# Nanobody substitutions against a NIPSNAP domain-containing protein

The target is a NIPSNAP domain-containing protein from the Terrabacteria group.

Target sequence: MRIELTRFRVREGARAKVDEWMAFLNENEDAVRETLEPEEMYVETIFHEVVDNVDYLYWYSVQGESGQSVNHSEHWLDKHHVAFWKECIDDTYPGEDLTPRVHMVPQRVEAAMVPLVCE

Starting nanobody, numbered sequentially: EVQLVESGGRLVRTGGSLRLSCAASGFGRTMNAAGWFRQAPGKEREVVAAIDLFDGSTWHADSVKGRFTISRDNAKNTVYLQMNSLKPEDTAVYYCAAAKGFGLNLENFKYWGQGTQVTVSS

All structures and changes in binding are computed, and none has been measured.

## 1. Gly26His + Lys100His

For the Gly26His + Lys100His variant, predicted affinity holds steady, so the start remains the incumbent. In CDR3, His100 gives up lysine's salt bridges to target Glu4 and Asp97 but hydrogen-bonds to Asp97. In CDR1, His26 still bonds to target Arg2 and also reaches Glu4, which may compensate.

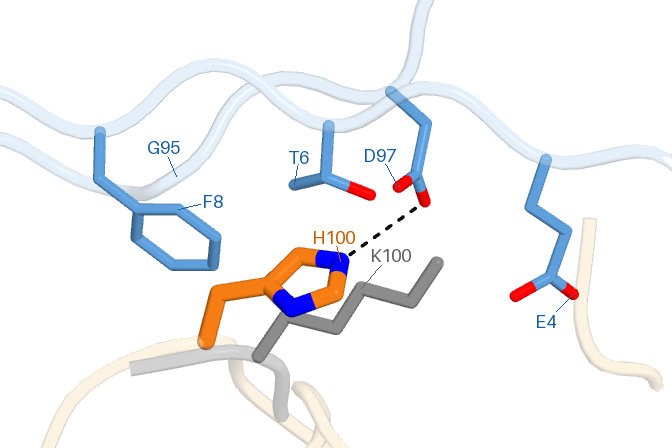
Lys100His, with the old side chain gray, the new one orange, and target Glu4, Thr6, Phe8, Gly95 and Asp97 blue. Throughout, dashed lines are the polar contacts of just the one model drawn; the description keeps to bonds found in a majority of the models.

## 2. Thr30Ile + Lys100Tyr

Introduced into this binder, Thr30Ile + Lys100Tyr is predicted to be neutral for binding and is not kept. In a shifted pose, Ile30 adds target Thr6 to threonine's contacts with Phe8, Trp59 and Trp85. That packing may offset Tyr100 trading the salt bridges for a hydrogen bond to target Asp97.

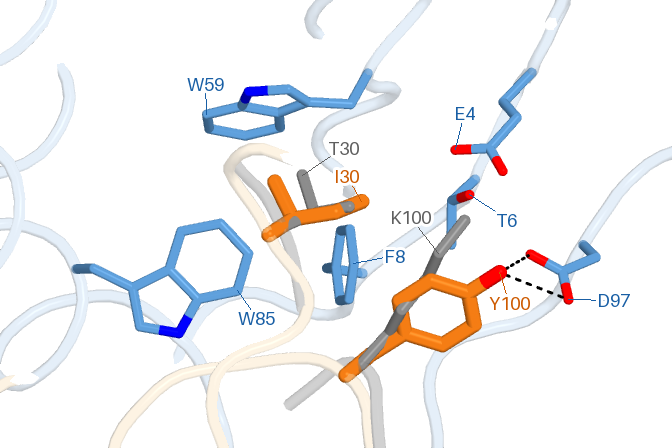
Thr30Ile + Lys100Tyr beside target Thr6, Phe8, Trp59, Trp85 and Asp97.

## 3. Asn108Asp + Lys110Gln

Asn108Asp + Lys110Gln on this target is a probable wash, and the incumbent stays. In CDR3, Asp108 largely lets go of target Pro94, while Gln110 turns a glancing contact into a hydrogen bond to the target's Gly95 backbone.

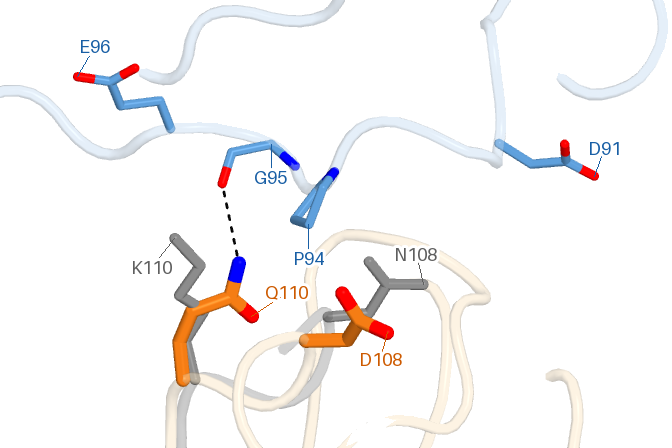
Asn108Asp + Lys110Gln near target Pro94, Gly95 and Glu96.

## 4. Asn108Asp

Here Asn108Asp alone keeps predicted binding steady and is not retained. Both side chains rest against target Pro94, suggesting that this contact tolerates a negative charge.

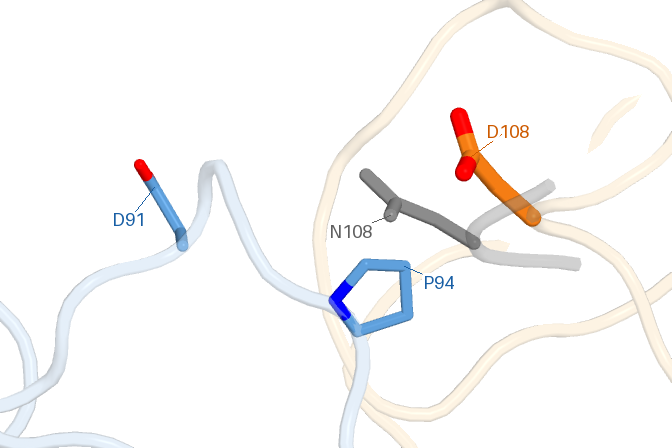
Asn108Asp beside target Asp91 and Pro94.

## 5. Leu53Thr + Asp55Tyr

Predicted binding after Leu53Thr + Asp55Tyr is far worse than the incumbent's. In CDR2, Leu53 only grazes target Asn71, and Asp55 forms a salt bridge with target Lys86. The variant cannot be placed reliably, so its contacts offer no explanation.

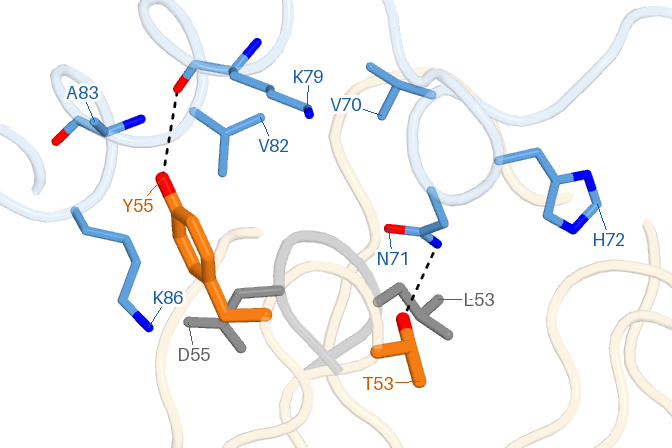
Leu53Thr + Asp55Tyr near target Asn71, Val82 and Lys86.

## 6. Asp55Tyr + Gly103Ser

For the Asp55Tyr + Gly103Ser variant, predicted affinity improves, making it the incumbent. Tyr55 replaces the salt bridge with packing against the target helix at Val82 and Lys86. Ser103 meets target Asp91 and hydrogen-bonds to its backbone, where glycine hardly made contact.

Either substitution could supply the gain. Since Tyr55 is tolerated here, Leu53Thr becomes the likelier problem in trial 5.

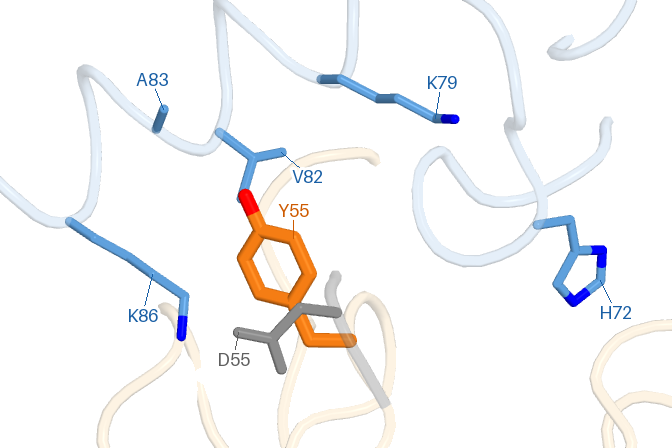
Asp55Tyr beside target Lys79, Val82, Ala83 and Lys86.

## 7. Ser103Asn

Introduced into the incumbent, Ser103Asn is a predicted setback for binding. Its hydrogen bond moves from the backbone of target Asp91 to that of Thr92, the pose shifts, and binder Asn32 and Leu53 lose target Asn71. The longer side chain may not fit serine's spot.

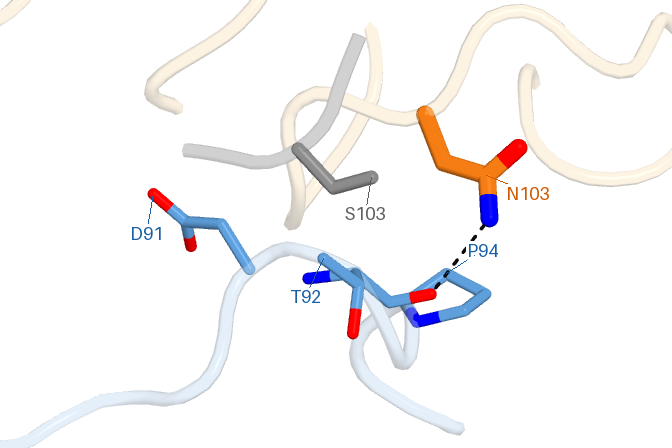
Ser103Asn near target Asp91, Thr92 and Pro94, with the old binder overlaid on the new pose.

## 8. Phe54Asp + Tyr111Arg

Phe54Asp + Tyr111Arg on this target is a probable major impairment, with no dependable model of the complex. The incumbent's Phe54 lies against target Val70, Asn71, Asp78, Lys79 and Val82, and Tyr111 hydrogen-bonds to target Asp97. A carboxylate plausibly suits the valines poorly, though neither substitution is isolated.

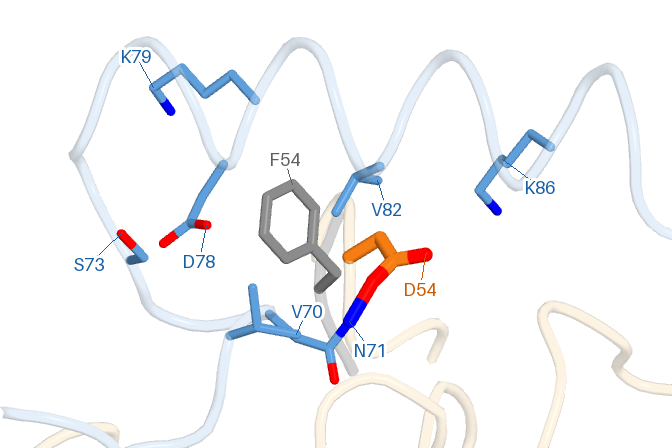
Phe54Asp among target Val70, Asn71, Asp78, Lys79 and Val82.

## 9. Gly26Gln + Lys100Tyr

Here Gly26Gln + Lys100Tyr sharply lowers predicted binding and leaves the pose uncertain. It removes Lys100's salt bridges and a glycine whose backbone bonds to target Arg2. Tyr100 is tolerated in trial 2, so Gln26, the absence of Ile30 or the changed incumbent could account for the difference.

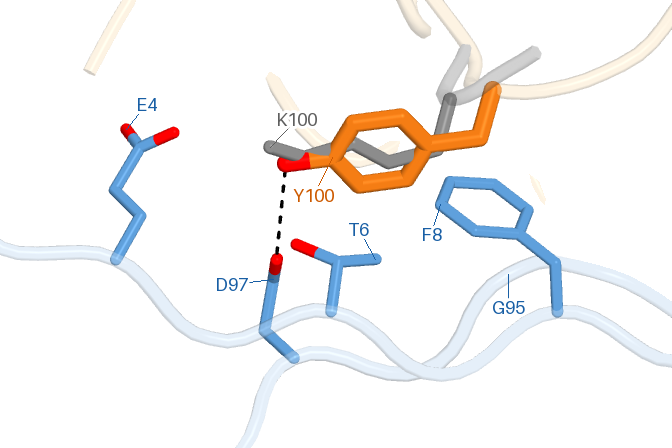
Lys100Tyr beside target Glu4, Thr6, Phe8 and Asp97.

## 10. Thr30Gln + Phe54Ser

Modelled binding after Thr30Gln + Phe54Ser falls far below the incumbent's, and no convincing pose emerges. Glutamine may be too long and polar for Thr30's place against target Phe8, Trp59 and Trp85, while serine probably cannot cover the surface under Phe54.

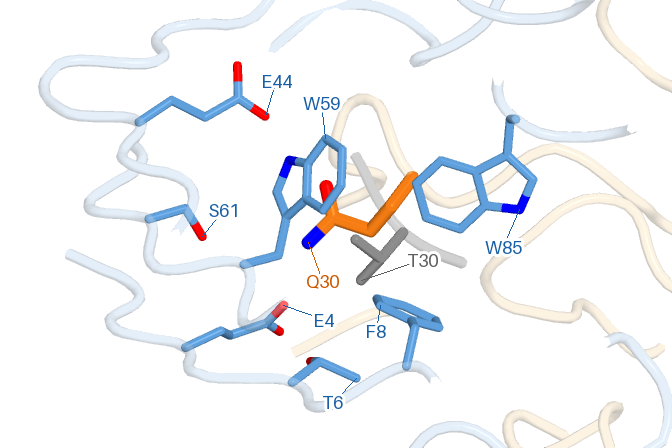
Thr30Gln among target Thr6, Phe8, Trp59 and Trp85.

## 11. Met31Thr + Asn108Phe

For the Met31Thr + Asn108Phe variant, computed affinity improves, and both substitutions join the incumbent. Where asparagine meets only target Pro94, Phe108 spreads across the loop from Asp91 to Pro94. Thr31 preserves methionine's backbone hydrogen bond to target Asn71. The ring's wider coverage is a plausible cause, but Thr31 may contribute too.

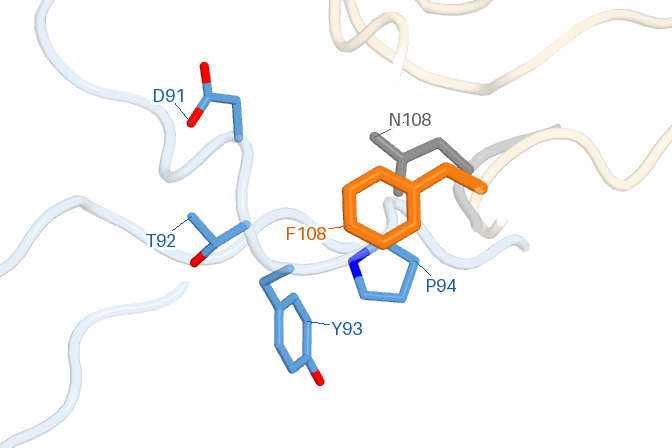
Asn108Phe beside target Asp91, Thr92, Tyr93 and Pro94.

## 12. Asp52Tyr + Lys110Asn

Introduced together, Asp52Tyr + Lys110Asn is a large predicted setback for binding, with no trustworthy pose. In the incumbent, Asp52 pairs with target Lys86 and Lys110 with target Glu96. Neutral replacements cannot form those salt bridges, which may explain the drop.

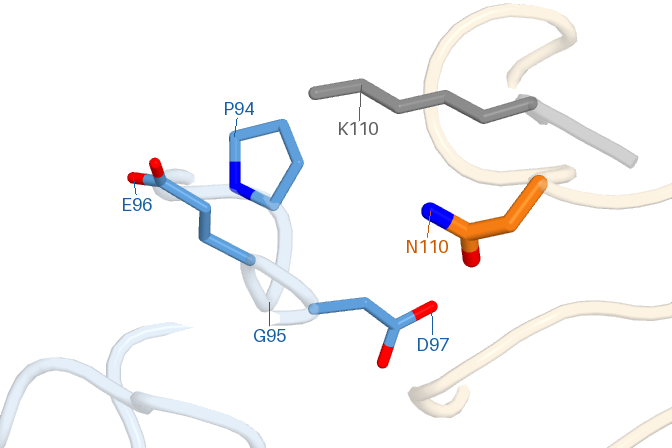
Lys110Asn near target Pro94, Gly95, Glu96 and Asp97.

## 13. Arg29Lys + Phe102Met

Arg29Lys + Phe102Met on this target is a predicted severe impairment, and the binder's placement is unresolved. Arg29 forms salt bridges with target Glu39, Glu44 and Asp78, a spread that lysine's single amine may not span. Methionine may also fit less well than Phe102 against target Val82, Trp85 and Lys86.

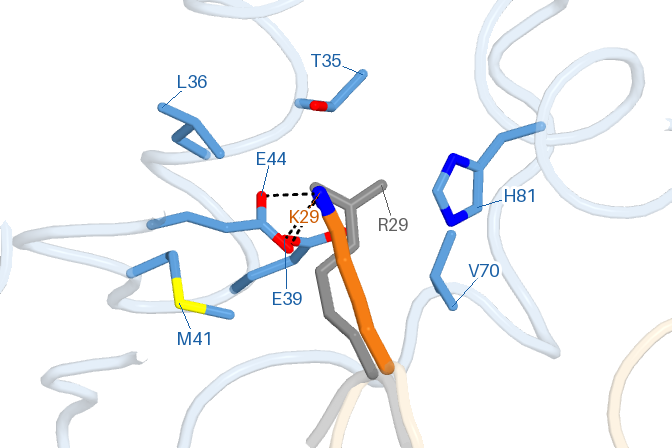
Arg29Lys among target Glu39, Met41, Glu44 and Val70.

## 14. Leu53Asp + Lys110Arg

Here Leu53Asp + Lys110Arg greatly lowers expected binding, leaving no reliable complex to inspect. Arginine could in principle keep the salt bridge to target Glu96, whereas aspartate puts a charge where Leu53 leans on target Asn71. With trial 5, this casts suspicion on replacing Leu53.

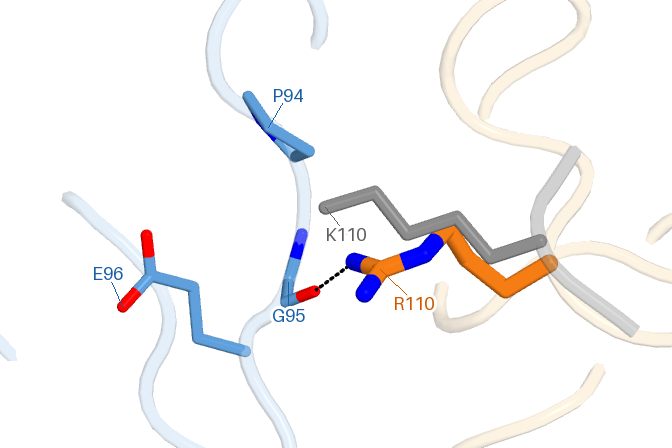
Lys110Arg beside target Pro94, Gly95 and Glu96.

## 15. Arg29Tyr + Lys100Leu

Predicted binding after Arg29Tyr + Lys100Leu is far weaker than the incumbent's. Tyr29 still touches target Met41, Glu44 and Val70, and Leu100 still covers target Thr6 and Phe8, but both positions lose their salt bridges. Packing alone seems insufficient at these acidic patches.

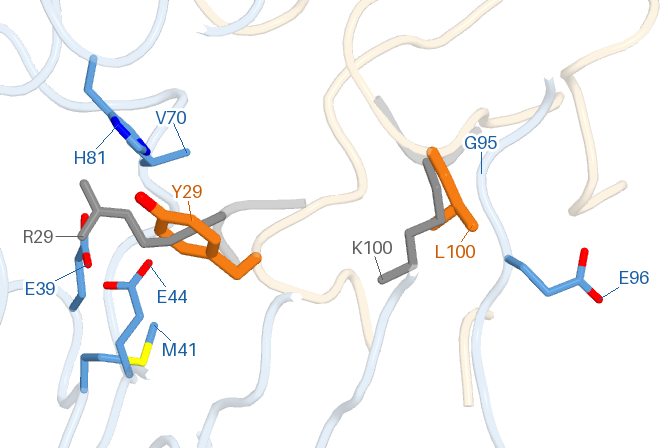
Arg29Tyr + Lys100Leu near target Glu39, Met41, Glu44, Val70, Gly95 and Glu96.

## 16. Tyr55Trp + Phe108Val

For the Tyr55Trp + Phe108Val variant, modelled affinity declines. Trp55 keeps target Val82 but swaps Lys86 for Lys79. Val108 reaches only target Pro94, and binder Ser103 loses its bond to target Asp91. Reduced coverage of that loop would fit trial 11, although Trp55 may share the blame.

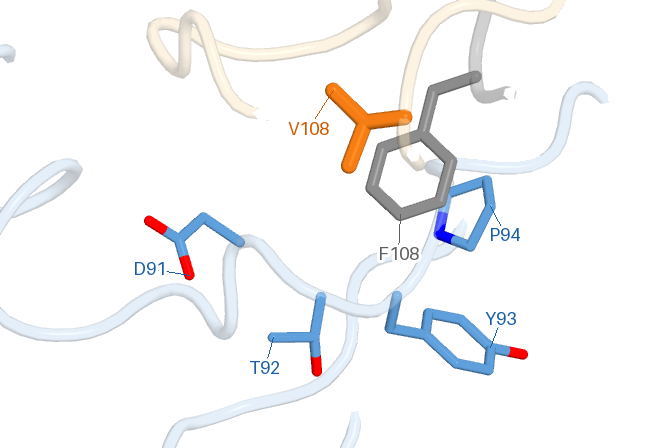
Phe108Val beside target Asp91, Thr92, Tyr93 and Pro94.

## 17. Leu106Pro

Introduced into this binder, Leu106Pro is a predicted improvement for binding and is carried forward. Neither residue touches the target consistently, and binder Phe108 even loses target Asp91, so contacts do not explain the gain. Proline restricts the backbone and might hold CDR3 in a favorable shape.

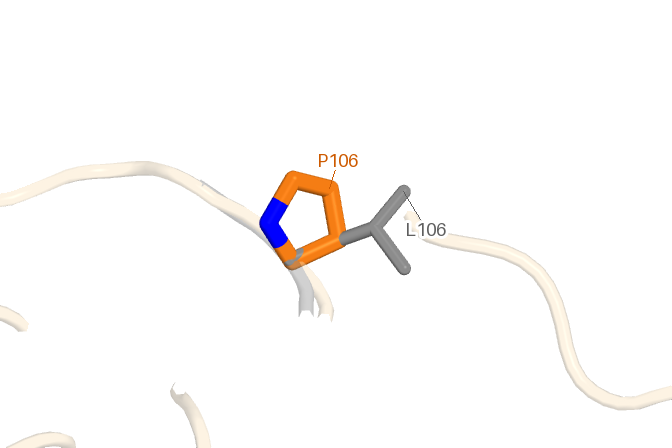
Leu106Pro, with no target residue close enough to draw.

## 18. Lys100Val

Lys100Val on this target is a probable large impairment, so the incumbent stands. Valine retains contact with target Phe8 and Gly95 but loses Thr6 and the salt bridges to Glu4 and Asp97. As a lone substitution, it is the clearest sign that this position needs reach and a polar tip.

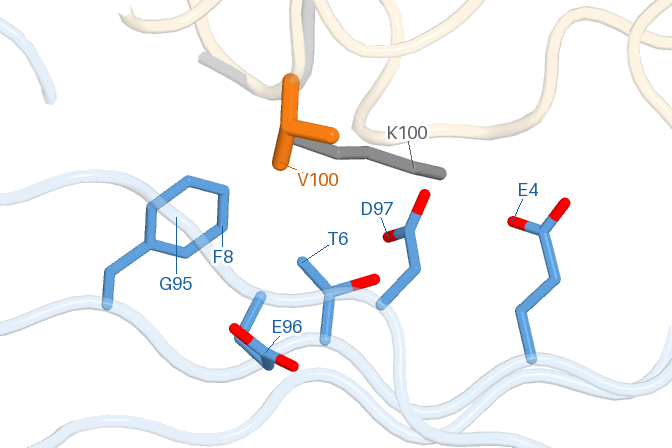
Lys100Val beside target Glu4, Thr6, Phe8, Gly95 and Asp97.

## What the target wants

The best design comes from trial 17. It carries Met31Thr + Asp55Tyr + Gly103Ser + Leu106Pro + Asn108Phe and is predicted to bind far better than the start, with a confidently modelled interface.

Final sequence: EVQLVESGGRLVRTGGSLRLSCAASGFGRTTNAAGWFRQAPGKEREVVAAIDLFYGSTWHADSVKGRFTISRDNAKNTVYLQMNSLKPEDTAVYYCAAAKGFSLNPEFFKYWGQGTQVTVSS

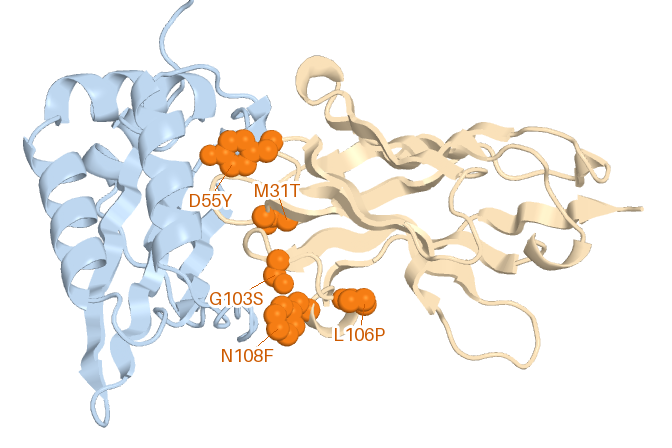
The final complex, with the target pale blue, the binder pale orange and side chains that differ from the start as orange spheres.

The predictions favor long, positive side chains at the acidic patches: binder Arg29 against target Glu39, Glu44 and Asp78, and binder Lys100 against target Glu4 and Asp97. Binder Asp52 supplies the opposite charge for target Lys86.

They also favor aromatic rings at binder positions 54, 55 and 102 along the target helix around Val82, and at 108 over the target's Pro94 loop. Elsewhere on the binder, threonine or isoleucine suits position 30, a small hydrogen-bond donor suits 103, and proline suits 106. Many of these preferences are inferred from paired substitutions.

The models argue against purely aliphatic residues at binder position 100, replacing Arg29, small polar residues at 53 or 54, and lengthening Ser103 to asparagine.